Biochemist: The target is MaoC-like domain-containing protein, and the sequence may be one domain of it.
Target sequence: MTVNVTLDHEPSQVRYLDDIVVGTSWVTRGRTITESDVLTFATWSGDMHPLHTDEEYARTSTFGTRVFHGPGALSVAFGLEMSLGWKIGSAIAFLGIRDWTFLAPVFIGDTLHVREQVVEVTPSRTKPDRGVVATKVEVVNQDDVVTQQGIWTVMLSRRPA
Starting binder, the first reference: SSPKFAELLNKGKKILIKVGKEKGLTDAQAELRATRIVIQFMSILEHYLVGKTDEEIDKIVQEPEFLAIFYDLLSRAPRAIRNS

Predicted starting complex, target first:
């Protein structure tokens, strides 16, 4: 029997590789995207494209107003997912992102949350104390629109002996 | 352009405006919300419809699976409204 376990937005105990069941899922708290977030990412990254920084320019775009950088919202998603807490102490390394798609714009005033579900657990063939956890990650706005999605992979330790 | 798709988008926007007002938005707020959702939905669809002709799009938007997904997205309550 496969049971999807959705943990409410609760900072949880550390999860080790031994504790991870395919189908386990989490939902983060929400975070509202502000004008300050957009400007901060633009100046920090150097991406000052007028779609993000010039409302008069963006008004004539297909979006009709300024939009948050796709990578900016991805960065916010990392913070939202980390707030779940289950990898603090057990994550050895963030290994990668695959099949990441920017599906819809994120507007100033949008509230984002992350849905994450374990899709694969692969024990290391050479190091018995660890393995790779792959999760499907969705970045979702207040209207339940998935704005970005893909697969994150993390090297996770087993529980210490 | 795809006349069947344009018709669906018009219906969808009207539904979204009605839902927004039923949840307590002003006329202006409901219109803005509906416009933004339509833009976001178009962006999602353009990702999957790249390279397709208007005739191909007309076929896709008439498929029962597509229509089910389309109306399901339109009927979802906003998270902010649901929590208020």
Every structure and every binding effect discussed here is computed, not measured. The first round joins I44L+R76K. On helix 2 of the binder, I44 sits against the target's L103 and A104 and shares a backbone-to-backbone H-bond with L103. On helix 4, R76 forms a salt bridge with the target's D144. Would you expect I44L+R76K to loosen this binder's hold on the target?

Structural biologist: Yes, the predicted hold loosens, and by a wide margin, so the reference stays as it is. The model no longer settles on one way of docking the binder, which leaves no dependable new contacts to read. Both swaps are mild, since leucine is still greasy and lysine still positive, so the lost contacts don't really explain so large a drop. Perhaps the branched shape of isoleucine matters at 44.

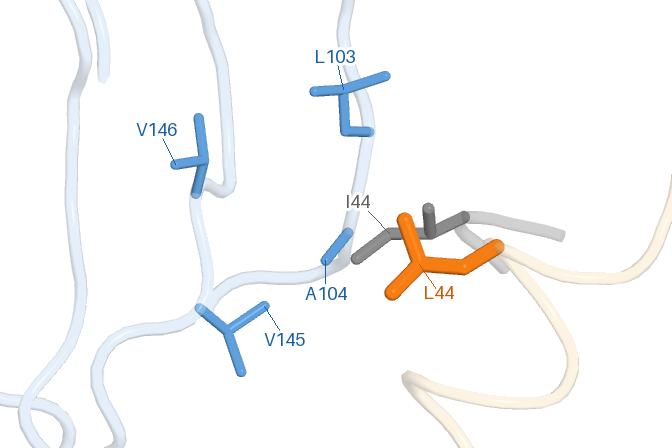
Close-up of I44L, with the old side chain in gray, the new one in orange and the target's L103, A104, V145 and V146 in blue. In every panel, a dashed line is a polar contact in that particular model; the text follows the consensus of the predictions, so the two can differ.

Biochemist: The next round is R36M+I39V, both on helix 2. R36 lies against the target's F107, and its side chain H-bonds to the backbone of I108. I39 rests on the target's F63. Is the R36M+I39V variant a stronger binder?

Structural biologist: No, it's predicted to be a much weaker binder, and the reference is kept. No reliable docked arrangement comes out. Methionine can't replace arginine's H-bond, and valine is smaller than isoleucine, so either edit could plausibly contribute. The round can't separate them.

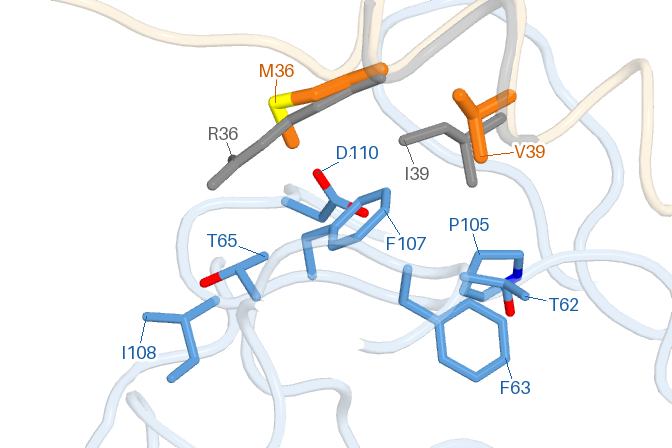
Close-up of R36M and I39V, laid onto the earlier design's pose, with the target's T62, F63, T65, P105, F107, I108 and D110.

Biochemist: R36W+R79K keeps the focus on R36, with its F107 and I108 contacts. R79, on helix 4, rests on the target's Q142 and shares a backbone-to-backbone H-bond with it. Does R36W+R79K give this binder better affinity for the target than the reference has?

Structural biologist: No, the predicted affinity is far poorer, and the reference doesn't change. The binder's placement on the target becomes uncertain again. Tryptophan could still stack on an aromatic ring like F107, but it is bulky and has no positive charge, which may be why it can't stand in for arginine. R79K could also be involved.

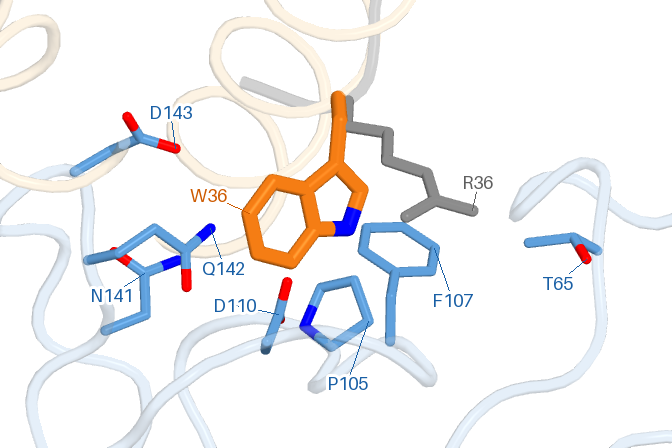
Close-up of R36W, laid onto the earlier design's pose, with the target's T65, P105, F107, D110, N141, Q142 and D143.

Biochemist: Now I39Y+R76V. I39 is the residue resting on the target's F63, and R76 is the one paired with D144. Would you expect I39Y+R76V to loosen this binder's hold on the target?

Structural biologist: Yes, it loosens greatly in the predictions, so the reference carries on. The computed complex has no trustworthy pose. Tyrosine is much larger than isoleucine and may not fit beside F63, while valine gives up the charge that R76 offers D144. Which loss counts for more is unknown.

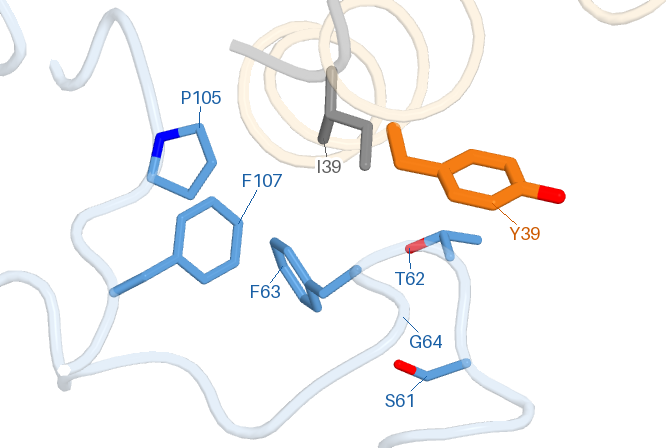
Close-up of I39Y, with the target's S61, T62, F63, G64, P105 and F107.

Biochemist: R33N+R79E takes a positive charge from each of two helices. R33, on helix 2, makes a salt bridge with the target's D143, and R79 has its contacts with Q142. Is the R33N+R79E variant a stronger binder?

Structural biologist: No, it's a weaker binder by a large predicted margin, and the reference stands. The model can't place it with confidence. A likely reason is charge: asparagine can't form the salt bridge with D143, and glutamate adds a negative charge near a loop that already holds D143 and D144.

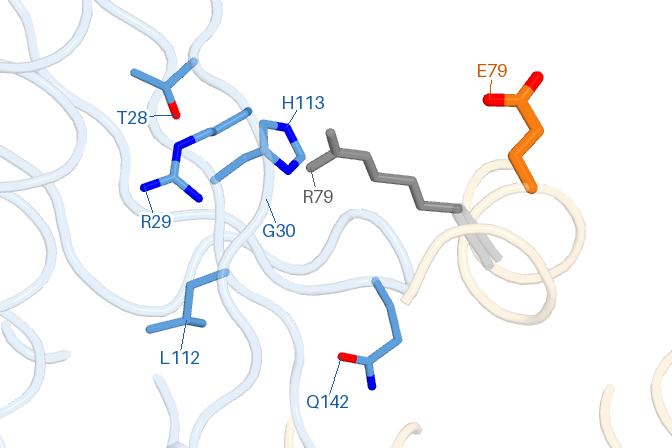
Close-up of R79E, laid onto the earlier design's pose, with the target's T28, R29, G30, L112, H113 and Q142.

Biochemist: S43N+A80V is next. The side chain of S43, on helix 2, H-bonds to the backbone of the target's L103. A80, on helix 4, makes only slight contact with Q142. Does S43N+A80V give this binder better affinity for the target than the reference has?

Structural biologist: No, much poorer affinity is predicted, and the reference is retained. No single docking solution stands out. Asparagine can also H-bond, so lost polarity is not the obvious culprit. Both new side chains are larger than the old ones, and crowding is a reasonable guess.

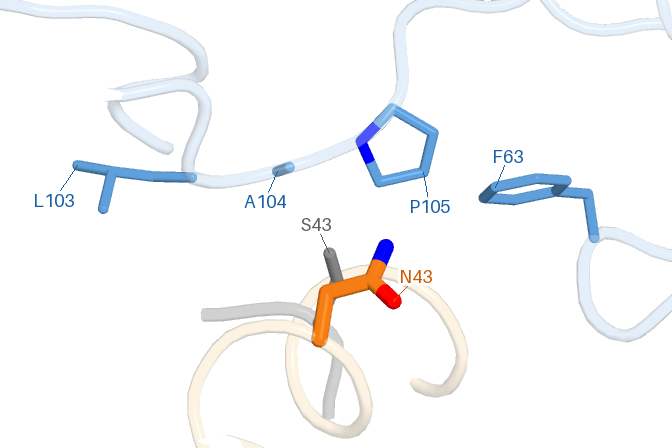
Close-up of S43N, with the target's F63, L103, A104 and P105.

Biochemist: In H47F+R79K, the first edit replaces a helix 2 histidine that lies against the target's T101 and L103. The second returns to R79 and its Q142 contacts. Would you expect H47F+R79K to loosen this binder's hold on the target?

Structural biologist: No, the predicted hold is about unchanged. With no gain to carry forward, the reference remains. Neither F47 nor K79 keeps a steady contact with the target, and S43 loses its H-bond to L103 as well. The prediction seems to tolerate losing these contacts together, though nothing in the contacts shows what makes up for them.

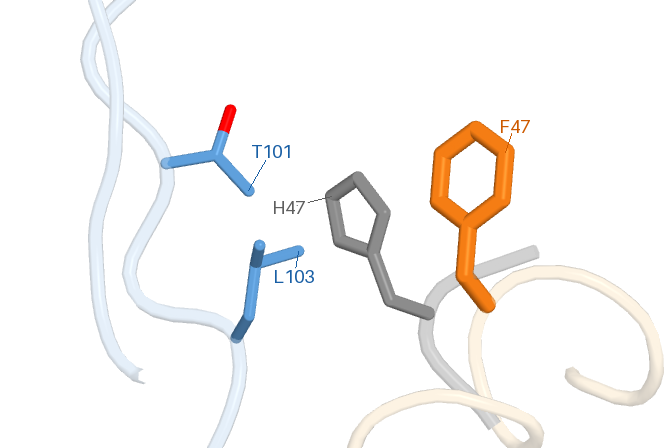
Close-up of H47F, with the target's T101 and L103.

Biochemist: R36K+Q40N changes two helix 2 neighbors. R36 has its F107 and I108 contacts. Q40 lies against the target's A104, P105 and F107, and its side chain H-bonds to N141 and to the backbone of P105. Is the R36K+Q40N variant a stronger binder?

Structural biologist: No, it's predicted to be far weaker, and the reference is unchanged. The docked position is no longer well defined. Lysine keeps the positive charge but lacks arginine's broad, flat end, and asparagine is a shorter version of glutamine. Reach and shape may therefore matter here as well as charge and polarity.

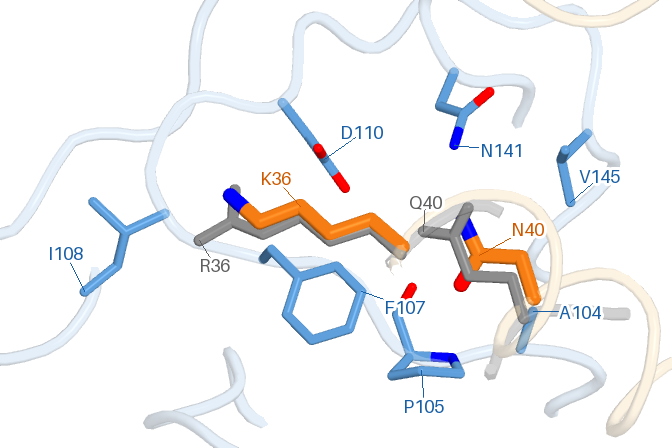
Close-up of Q40N and R36K, laid onto the earlier design's pose, with the target's A104, P105, F107, I108, D110, N141 and V145.

Biochemist: R76S+A80E puts both edits on helix 4, where R76 pairs with the target's D144 and A80 lightly meets Q142. Does R76S+A80E give this binder better affinity for the target than the reference has?

Structural biologist: No, the predicted affinity is much poorer, so the reference holds its place. The model offers no firm pose. The simplest inference is electrostatic: a positive charge goes and a negative one arrives, close to the target's acidic D143 and D144.

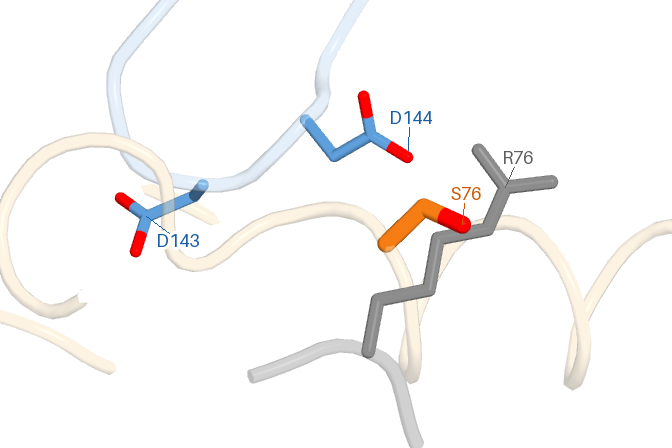
Close-up of R76S, laid onto the earlier design's pose, with the target's D143 and D144.

Biochemist: R33W+I39M goes back to helix 2, to the arginine bridged to D143 and the isoleucine on F63. Would you expect R33W+I39M to loosen this binder's hold on the target?

Structural biologist: Yes, a large loosening is predicted, and the reference stays. Confidence in the docked arrangement is lost. Tryptophan, like asparagine earlier, can't form a salt bridge with D143. Methionine is greasy but more flexible than isoleucine, so it may also fit less well.

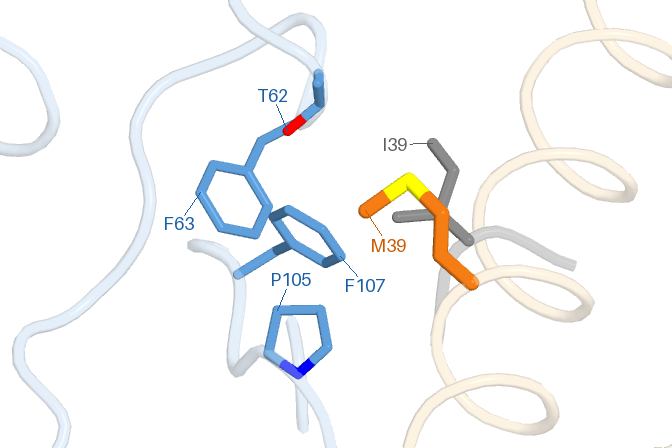
Close-up of I39M, with the target's T62, F63, P105 and F107.

Biochemist: I39V+R76S pairs two edits already seen with other partners, at the residues that meet F63 and D144. Is the I39V+R76S variant a stronger binder?

Structural biologist: No, it's a much weaker binder as modelled, and the reference goes on unaltered. Again the binder has no settled place on the target. Valine is one carbon shorter than isoleucine and serine has no charge, so less greasy contact and a lost salt bridge are both plausible causes. Neither edit has been seen alone.

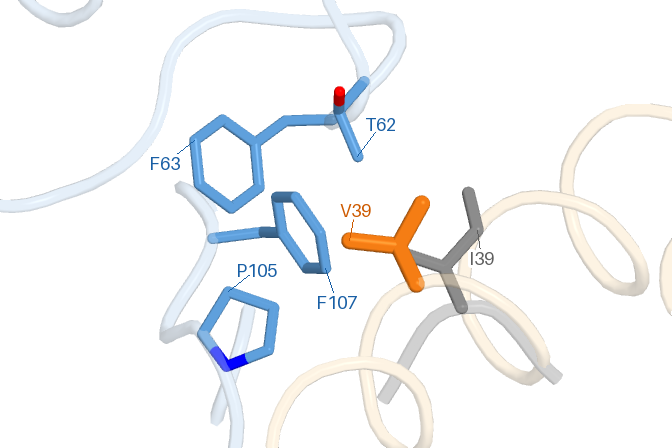
Close-up of I39V, with the target's T62, F63, P105 and F107.

Biochemist: R76P+A80Y changes the same two helix 4 positions as an earlier round, the partner of D144 and the small residue near Q142. Does R76P+A80Y give this binder better affinity for the target than the reference has?

Structural biologist: No, far poorer affinity is predicted, and the reference is kept. The complex can't be modelled with any certainty. Proline tends to disrupt helices and also removes the charge, while tyrosine is far bulkier than alanine. Either could be responsible.

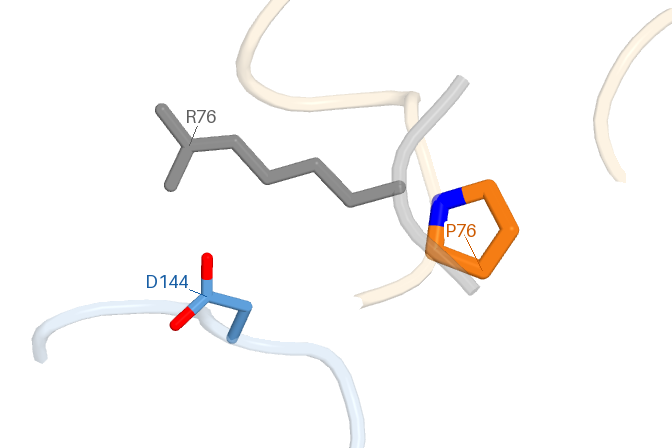
Close-up of R76P, laid onto the earlier design's pose, with the target's D144.

Biochemist: N10E+Y48K involves N10 on helix 1 and Y48 on helix 2, and neither has a steady contact with the target. Would you expect N10E+Y48K to loosen this binder's hold on the target?

Structural biologist: No, the predictions have it tightening, by a clear margin. Both edits are carried forward, and this variant becomes the reference. E10 and K48 don't steadily touch the target either, and R76 even loses its salt bridge with D144. The contacts don't explain the gain, and the two edits can't be credited separately.

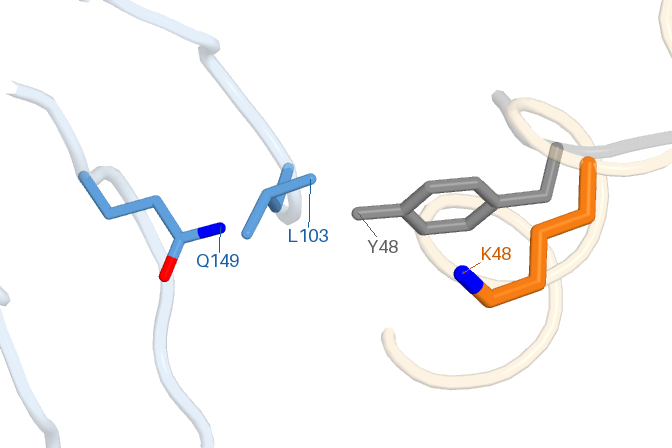
Close-up of Y48K, with the target's L103 and Q149.

Biochemist: Against that new reference comes Q40V+S43V. Q40 now touches V145 as well as A104, P105 and F107, and keeps its H-bonds to N141 and the backbone of P105. S43 H-bonds to the backbone of L103. Is the Q40V+S43V variant a stronger binder?

Structural biologist: No, it's predicted to be a much weaker binder, so the reference with E10 and K48 stays. No dependable pose is found. Valine's side chain can't H-bond, so the edits remove every side-chain H-bond these two positions supply, which is a likely reason for the drop.

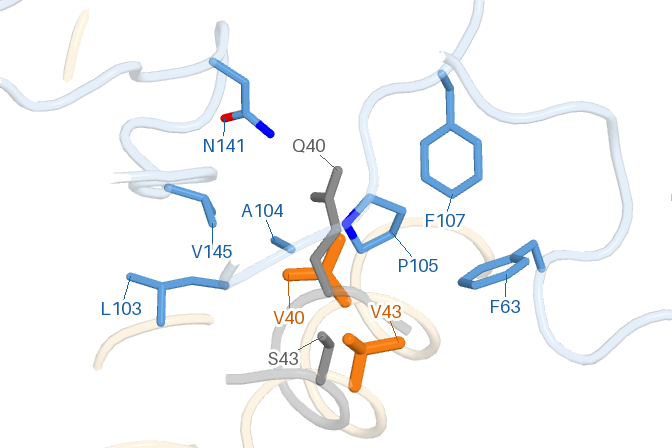
Close-up of Q40V and S43V, with the target's F63, L103, A104, P105, F107, N141 and V145.

Biochemist: M42K+P78V changes M42 on helix 2 and P78 on helix 4, neither in steady contact with the target. Does M42K+P78V give this binder better affinity for the target than the reference has?

Structural biologist: Yes, better affinity is predicted, by a wide margin, and both edits are carried forward. K42 and V78 make no steady contact themselves, but Q40 gains an H-bond to the target's D110. Valine usually suits a helix better than proline, so a steadier helix 4 is possible, though the round doesn't isolate either edit.

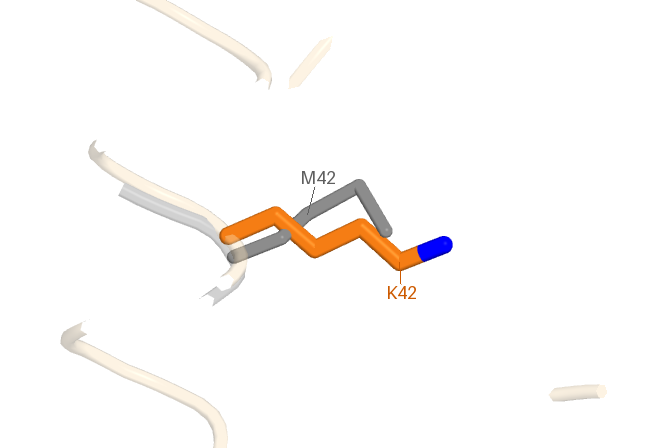
Close-up of M42K, with no target residue close enough to be drawn.

Biochemist: Which design is the overall best, then?

Structural biologist: This last one, which carries N10E, Y48K, M42K and P78V and is predicted to bind far better than the starting design.
Final binder: SSPKFAELLEKGKKILIKVGKEKGLTDAQAELRATRIVIQFKSILEHKLVGKTDEEIDKIVQEPEFLAIFYDLLSRAVRAIRNS

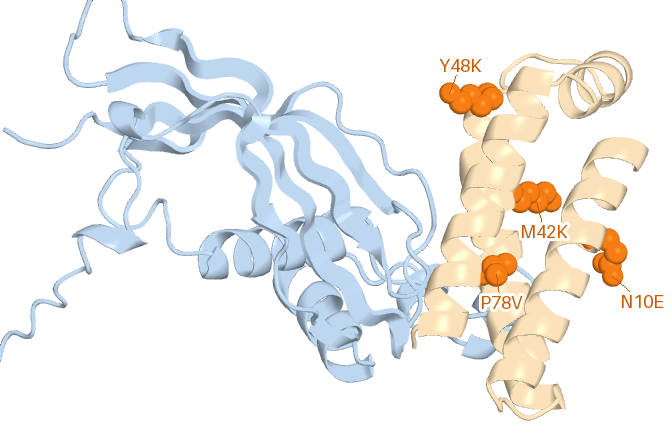
The whole final complex, with the target in pale blue, the binder in pale orange and the side chains that differ from the start shown as orange spheres.

Biochemist: What does this target want from a binder?

Structural biologist: The predictions favor a helix 2 that keeps its mix of charged, polar and greasy side chains. Position 33 appears to need a positive charge for D143. Position 36 favors arginine, which meets F107 and the backbone of I108; methionine, tryptophan and lysine all fare badly there. The tryptophan case is the most telling, because its partner, R79K, is tolerated in another round. Position 39 favors isoleucine against F63 and F107, with valine, methionine and tyrosine all in failed pairs. Position 40 favors glutamine, long enough and polar enough for P105, N141 and D110, and position 43 favors a small side chain that can H-bond to L103. Isoleucine at 44 looks worth keeping, though its only test is shared with R76K.

Helix 4 is less clear. Every change at R76 comes in a failed pair, yet its salt bridge disappears in a round that improves, and in the final model it lies near the target's R115 as well as D144. So arginine is the safer choice there, but the salt bridge itself may not be essential. A80 is best left small, and added negative charge near D143 and D144 is best avoided, again with the doubt that comes from paired edits. H47 and R79 look more forgiving, at least for phenylalanine and lysine together.

The predicted gains all come from positions that don't touch the target. The predictions therefore favor leaving the helix 2 contacts alone and looking for improvements away from them, even where the contacts can't say why those improvements work.